Side-chain replacements in a minibinder against YjbR

The target is the uncharacterized protein YjbR from Escherichia coli.

Target sequence: MTISELLQYCMAKPGAEQSVHNDWKATQIKVEDVLFAMVKEVENRPAVSLKTSPELAELLRQQHSDVRPSRHLNKAHWSTVYLDGSLPDSQIYYLVDASYQQAVNLLPEEKRKLLVQL

Starting binder sequence: MSLAQQEREIVQQIGLLIFFANNAIIAAARRGDRAKAAQIQKRKRRLLGRAQRRLRRVRRAMRRAANQ

Modelled complex:
Amino acid sequence: MTISELLQYCMAKPGAEQSVHNDWKATQIKVEDVLFAMVKEVENRPAVSLKTSPELAELLRQQHSDVRPSRHLNKAHWSTVYLDGSLPDSQIYYLVDASYQQAVNLLPEEKRKLLVQL
Amino acid sequence: MSLAQQEREIVQQIGLLIFFANNAIIAAARRGDRAKAAQIQKRKRRLLGRAQRRLRRVRRAMRRAANQ
Repeated sequence: MTISELLQYCMAKPGAEQSVHNDWKATQIKVEDVLFAMVKEVENRPAVSLKTSPELAELLRQQHSDVRPSRHLNKAHWSTVYLDGSLPDSQIYYLVDASYQQAVNLLPEEKRKLLVQL
Repeated sequence: MSLAQQEREIVQQIGLLIFFANNAIIAAARRGDRAKAAQIQKRKRRLLGRAQRRLRRVRRAMRRAANQ
């Protein structure tokens, strides 16, 4: 999939807001100030960094060479996925869903309730 | 992170581990790569065991907190 297609999917999540960081040429996508996706080119390839448990990250890296520890985020909890690699688009979308839900899980209850009303 | 937040996170991670491991096992089996399918199944059991132990510890802690 393309960066544009990935960004469109992320921005459809309730309360998603994006910002561009010129220093890294990266788009950060947050819900209530909690990061759930960071989109940029890595080694001239389209990529997304998503929150993953250490166990899930280990499994994915062993099955897909195109899943790597994040360079800029906590390596134990963030993985970088190339959008042009062996991981199917449907599985990348599911990882986005999971990362978004983990971000929402960190929010106070009142903020979680506000997202349901959107 | 609260105990409730930890429990929700671990429950989600168990579901993700099962989904991605099963997809990889099925893909290897369809290629006829029985050794790879067995390798992934062993890895799935190990990773799930770790996550399930963490979940049990969190749930015990939640029960203790509820009894205070």

All structures and binding outcomes here are computed predictions, not measurements.

1. The first variant combines p.Gln5Val, p.Glu9Thr and p.Ala51Lys. In the starting binder, Gln5 hydrogen-bonds to target Asn105 and Leu106, Glu9 grazes target Gln102 and Asn105, and Ala51 has no steady contact. With these replacements, the predicted complex seems far more loosely bound. The binder cannot be placed reliably, so contacts cannot say which change is responsible. The start remains the running best.

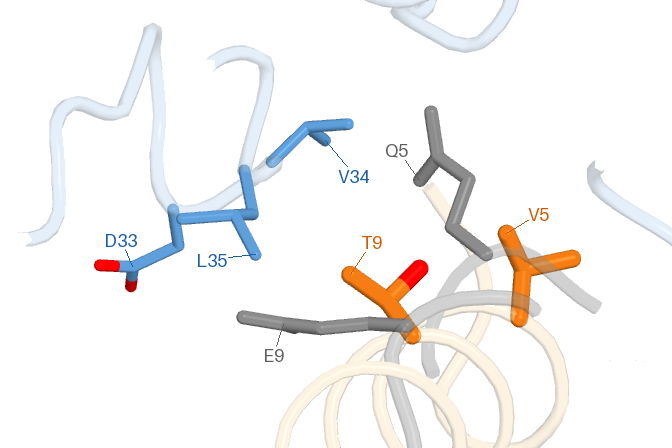
Binder replacements p.Glu9Thr and p.Gln5Val, with the old binder overlaid on the new pose, old side chains in gray, new ones in orange, and target Asp33, Val34 and Leu35 in blue. Dashes in these pictures mark polar contacts in a single prediction; some don't hold up in repeat predictions, and the text doesn't count them.

2. In the binder's second helix, p.Lys36Thr changes a lysine that brushes target Gln62 and Gln63, and p.Ile40Leu an isoleucine resting against Gln63. Introducing the pair is predicted to lower binding slightly, and neither is kept. Thr36 has no steady partner and Leu40 only skims the target, suggesting a small loss of fit.

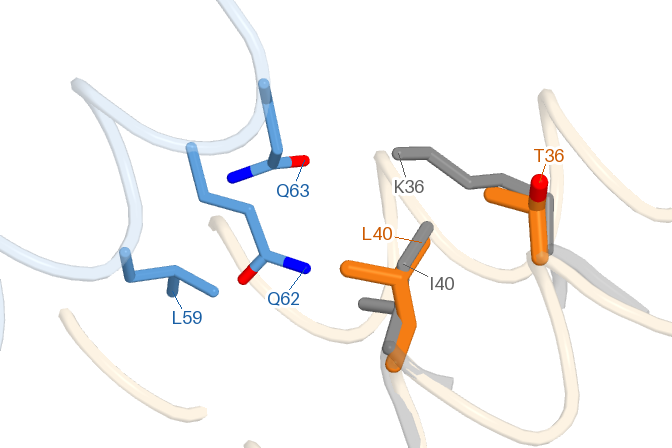
Replacements p.Ile40Leu and p.Lys36Thr, with target Leu59, Gln62 and Gln63.

3. Next come p.Leu16Ile, p.Leu17Arg and p.Leu47Asn. Binder Leu16 lies against target Leu56, Tyr94 and Ala98, Leu17 against target Glu55 and Leu56, and Leu47 against target Glu55 and Leu59. Together the replacements are expected to impair binding severely, and are dropped. No dependable binding position emerges. Putting charged and polar groups against the target's leucines plausibly disrupts a hydrophobic patch, although no single replacement can be blamed.

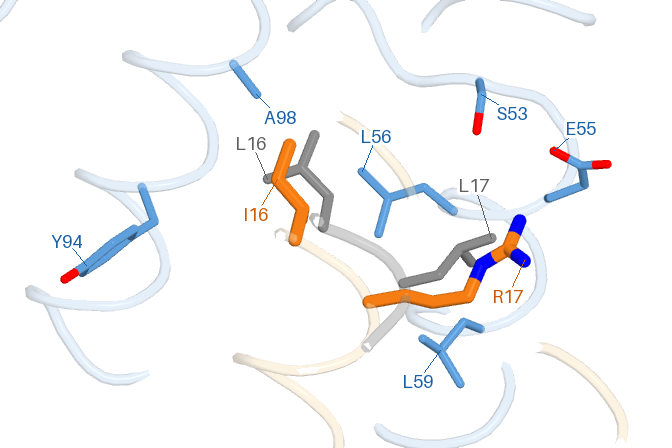
Replacements p.Leu17Arg and p.Leu16Ile, with target residues including Glu55, Leu56, Leu59 and Tyr94.

4. This variant carries p.Gln5Val, p.Arg8Leu and p.Arg43Thr. Binder Gln5 and Arg8 both hydrogen-bond to target Asn105, with Arg8 also near target Arg112, while binder Arg43 bonds to target Gln62. With all three, the modelled complex seems more tightly bound, and this becomes the running best. Val5 rests against Asn105, Leu8 hardly reaches it, and Thr43 keeps the Gln62 bond. Binder Gln12 gains a hydrogen bond to Asn105. Relief of repulsion between the neighboring arginines may contribute.

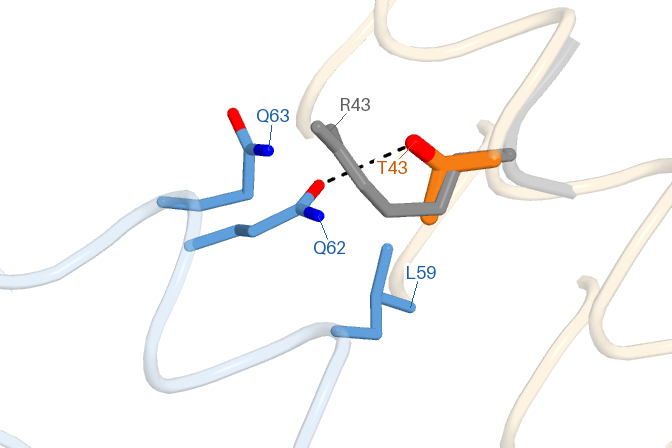
Replacement p.Arg43Thr, with target Leu59, Gln62 and Gln63.

5. The lone replacement p.Glu9Asp shortens a first-helix side chain that now leans on target Asn105. Introducing it is expected to raise binding, and it joins the running best. Asp9 forms a hydrogen bond to Asn105. Since the charge is unchanged, the likely advantage is geometry: with one less methylene group, the carboxylate may sit at a better distance from the target's amide.

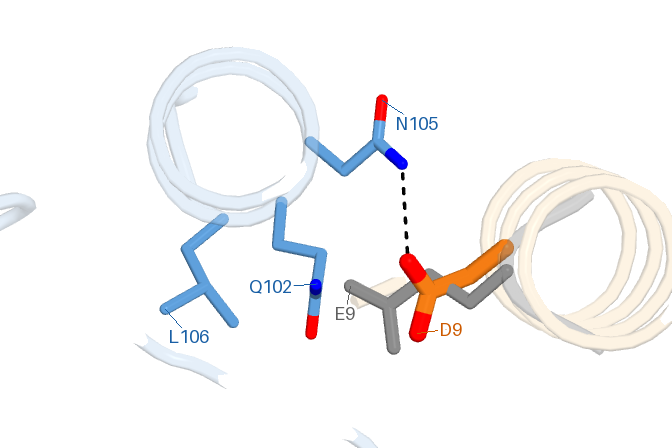
Replacement p.Glu9Asp, with target Gln102, Asn105 and Leu106.

6. Here p.Ala38Arg, at a position without steady target contact, accompanies p.Ile40Leu, where the isoleucine meets target Gln63. The pair is predicted to impair binding and is not kept. Arg38 finds no lasting partner and Leu40 still meets Gln63, so the local contacts explain little. Leu40 also appears in variant 2, hinting that isoleucine's shape fits better, though neither variant isolates it.

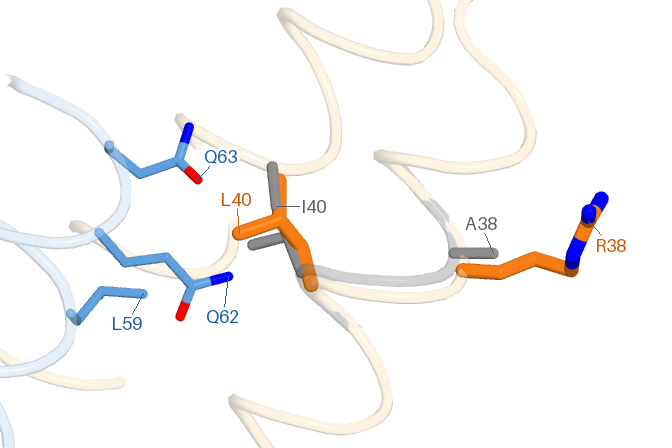
Replacements p.Ile40Leu and p.Ala38Arg, with target Leu59, Gln62 and Gln63.

7. The replacements p.Gln13Leu and p.Arg54Tyr alter a glutamine touching target Ser53 and an arginine salt-bridged to target Glu55. With both, the computed complex seems about as tightly bound, so the running best stands. Leu13 now lies against Glu55, and Tyr54 hydrogen-bonds to it. These new contacts may compensate for the lost charge pair.

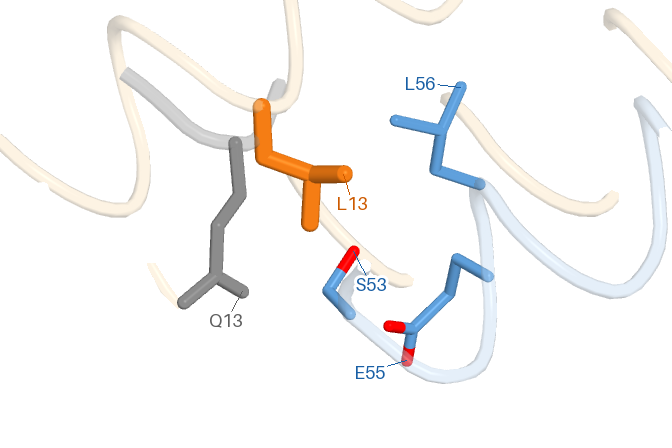
Replacement p.Gln13Leu, with target Ser53, Glu55 and Leu56.

8. The binder's first helix receives p.Leu16Tyr, p.Ala24Leu and p.Ile26Arg. Leu16 contacts target Tyr94 and Ala98, Ala24 contacts target Gln63, and Ile26 has no steady partner. Introducing these is predicted to raise binding slightly, and all are carried forward. Tyr16 keeps the same neighbors and Arg26 stays unengaged, while Leu24 extends its reach to target Leu59 and His64. That extra coverage is a plausible source of the gain.

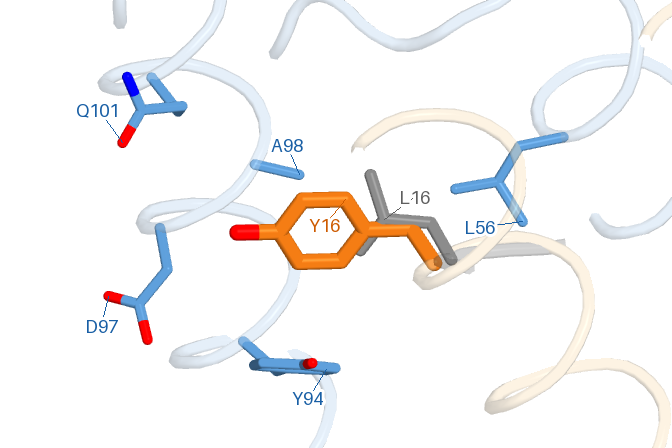
Replacement p.Leu16Tyr, with target Leu56, Tyr94, Asp97, Ala98 and Gln101.

9. Now p.Leu24Tyr is paired with p.Thr43Asn. Binder Leu24 sits against target Leu59, Gln63 and His64, while Thr43 only brushes target Leu59 and Gln62. The pair is predicted to improve binding slightly, giving a new running best. Tyr24 retains the leucine's contacts and adds a hydrogen bond to His64, and Asn43 bonds to Gln62. A ring tipped with a hydroxyl seems suited to this partly greasy, partly polar site, but either replacement could be helping.

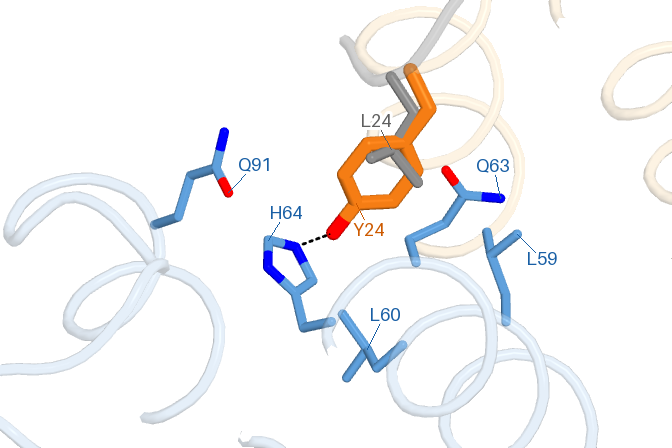
Replacement p.Leu24Tyr, with target Leu59, Leu60, Gln63, His64 and Gln91.

10. This variant combines p.Tyr24Ser, p.Ile40Ser and p.Asn43Thr. Binder Tyr24 spans target Leu59, Gln63 and His64, Ile40 also touches Gln63, and Asn43 bonds to target Gln62. With these changes, the predicted complex seems slightly more loosely bound, and they are set aside. Thr43 preserves the hydrogen bond, but Ser24 reaches only Gln63 and Ser40 scarcely does. The small serines probably leave this stretch of the target less well covered.

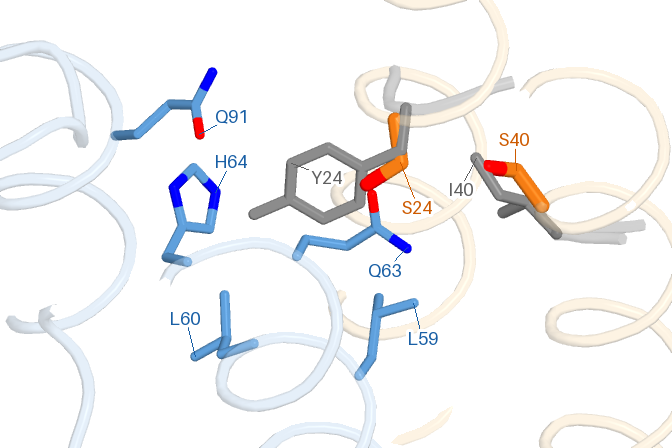
Replacements p.Tyr24Ser and p.Ile40Ser, with target residues including Leu59, Gln63 and His64.

11. Next, p.Tyr16Ile replaces the ring lying against target Tyr94 and Ala98, and p.Arg50Asn replaces an arginine salt-bridged to target Glu55 and Glu58. Introducing both is expected to leave binding intact, and the running best is unchanged. Ile16 keeps the tyrosine's partners, while Asn50 touches Glu55 without the salt bridges. New contacts from binder Leu47 and Ala51 to those glutamates may offset the loss.

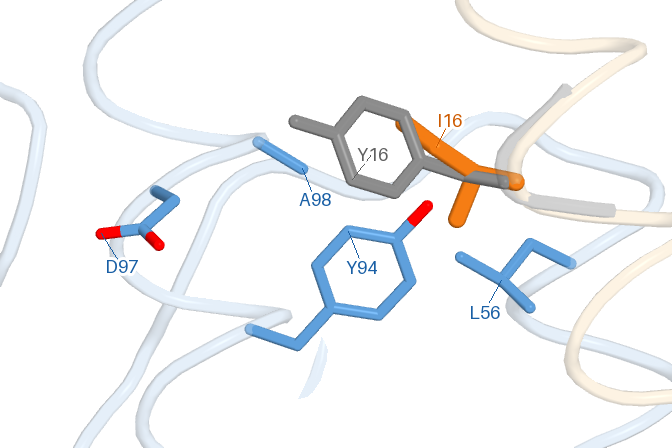
Replacement p.Tyr16Ile, with target Leu56, Tyr94, Asp97 and Ala98.

12. On its own, p.Gln12His changes a first-helix glutamine that contacts target Gln101 and hydrogen-bonds to target Asn105. It makes no real difference to predicted binding and is not adopted. His12 reproduces both interactions, suggesting that a polar ring can stand in for an amide of similar reach.

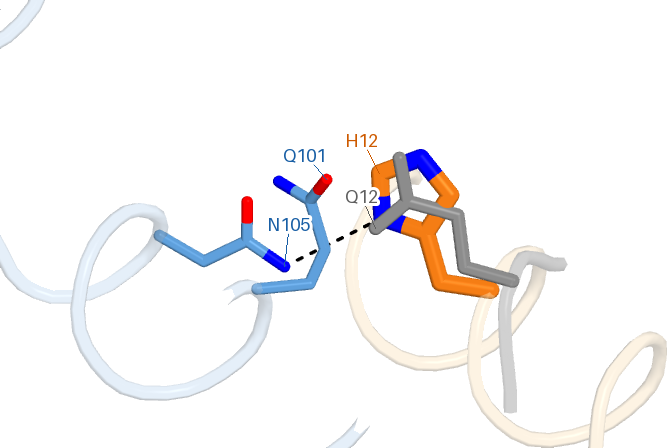
Replacement p.Gln12His, with target Gln101 and Asn105.

13. The pair p.Asp9Thr and p.Tyr16Ala changes the aspartate bonded to target Asn105 and the tyrosine beside target Tyr94 and Ala98. With both, the modelled complex seems about as tightly bound, and neither is kept. Thr9 maintains the Asn105 bond and touches target Gln102, whereas Ala16 makes only glancing contact. A short polar side chain may be enough at binder position 9, even uncharged, so Thr9 alone seems unlikely to explain variant 1.

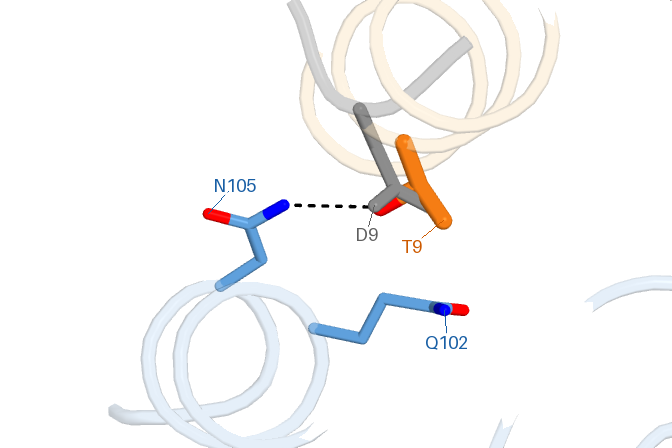
Replacement p.Asp9Thr, with target Gln102 and Asn105.

14. The binder's second helix takes p.Ile40Tyr, p.Arg50His and p.Ala51Lys. Ile40 meets target Gln63, Arg50 pairs with target Glu55 and Glu58, and Ala51 lies just within reach of Glu55. Introducing the three is predicted to lower binding sharply, and they are discarded. The resulting arrangement is too uncertain to read contacts from. Lys51 is shared with variant 1, which fares similarly, so a long side chain may not fit there, though it is never tested alone.

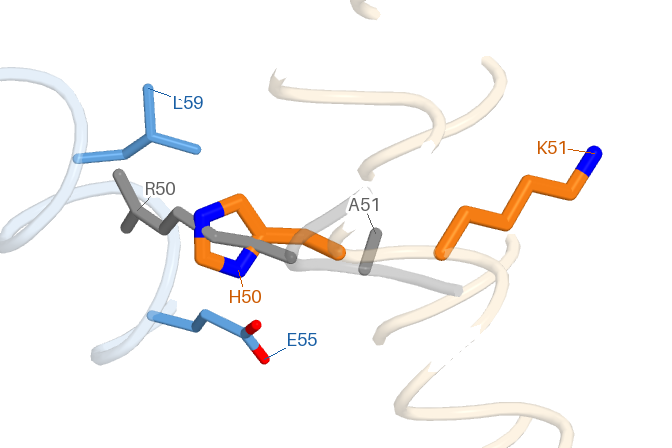
Replacements p.Arg50His and p.Ala51Lys, with target Glu55 and Leu59 and the old binder overlaid on the new pose.

15. Here p.Leu8Arg, p.Asp9Glu and p.Tyr24Ala restore starting residues. Binder Leu8 has no steady contact, Asp9 bonds to target Asn105, and Tyr24 covers target Leu59, Gln63 and His64. The combination is expected to impair binding, so the running best holds. Arg8 bonds to Asn105 but again approaches target Arg112, Glu9 loses the hydrogen bond, and Ala24 touches only Gln63. Repulsion, poorer bonding geometry and reduced coverage could all contribute.

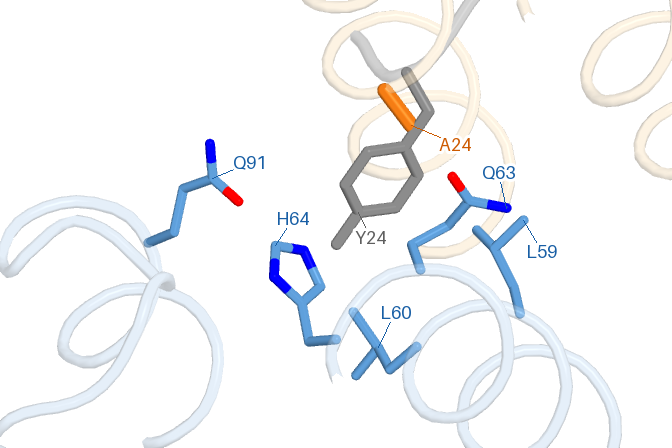
Replacement p.Tyr24Ala, with target Leu59, Leu60, Gln63, His64 and Gln91.

16. This variant joins p.Tyr16Ala, at the contact with target Tyr94 and Ala98, to p.Asn43Thr, at the hydrogen bond to target Gln62. With these, the computed complex seems about as tightly bound, and they are not carried forward. Ala16 still touches Tyr94, and Thr43 keeps the Gln62 bond. As in variant 13, a large side chain at binder position 16 appears dispensable.

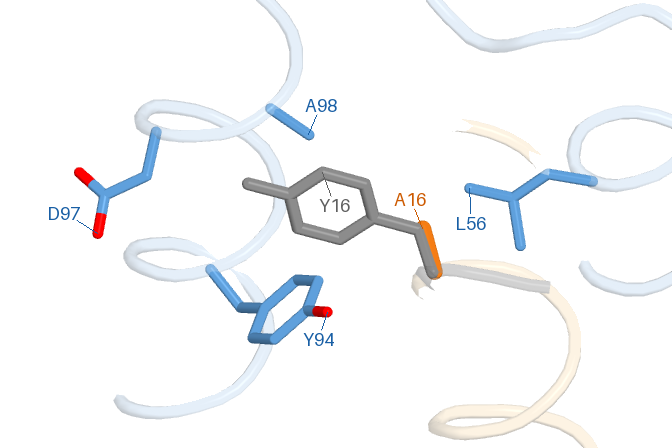
Replacement p.Tyr16Ala, with target Leu56, Tyr94, Asp97 and Ala98.

17. The single replacement p.Asn43Tyr swaps the asparagine bonded to target Gln62 for an aromatic residue. Introducing it is expected to leave binding intact, and the running best stays. Tyr43 lies against target Leu59 and Gln62 and hydrogen-bonds to target Glu58, while binder Arg46 loses its salt bridge to that glutamate. The gains and losses may simply cancel.

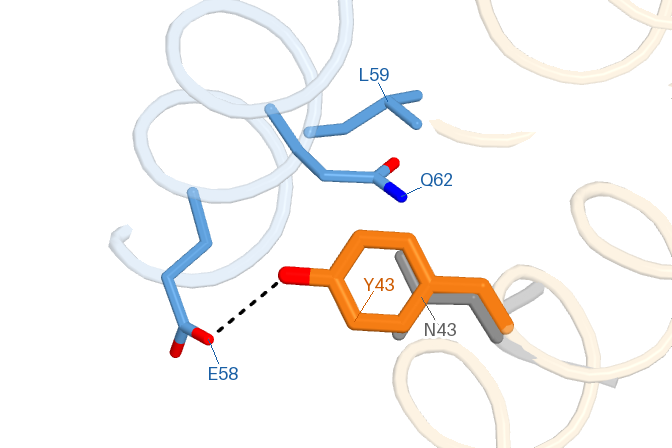
Replacement p.Asn43Tyr, with target Glu58, Leu59 and Gln62.

The overall best is variant 9, which has a confidently modelled interface and is predicted to bind far better than the start. It carries p.Gln5Val, p.Arg8Leu, p.Glu9Asp, p.Leu16Tyr, p.Ala24Tyr, p.Ile26Arg and p.Arg43Asn.

Final binder sequence: MSLAVQELDIVQQIGYLIFFANNYIRAAARRGDRAKAAQIQKNKRRLLGRAQRRLRRVRRAMRRAANQ

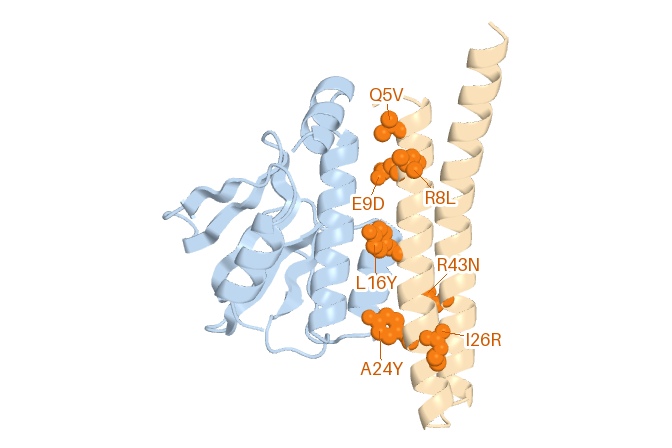
The whole final complex, with the target in pale blue, the binder in pale orange, and side chains that differ from the start as orange spheres.

Against YjbR, the predictions favor a hydrophobic center with well-fitted polar groups around it. Binder Phe20 contacts target Leu56, Leu60, Gln91, Tyr94 and Leu95, and binder Phe19 also meets Tyr94, although neither phenylalanine is varied. Binder Leu17 and Leu47 cover target Leu59 and are probably best kept nonpolar. Position 24 seems to prefer a large residue, such as tyrosine, that reaches target His64, and isoleucine is the favored choice at position 40.

Near target Asn105, the predictions favor a short hydrogen-bonding side chain at binder position 9, where aspartate over glutamate is the only gain traced to a single replacement. Valine at 5 and an uncharged residue at 8 are favored as part of a group, and either glutamine or histidine serves at 12. Binder Arg46, Arg50 and Arg54 complement target Glu55 and Glu58, though individual salt bridges appear expendable, and binder positions 16 and 43 accept both small and large residues.

The changes to avoid, each inferred from combined replacements, are charged or polar residues at binder positions 17 and 47, lysine at 51, leucine at 40, a small side chain at 24, and a positive charge at 8 beside target Arg112.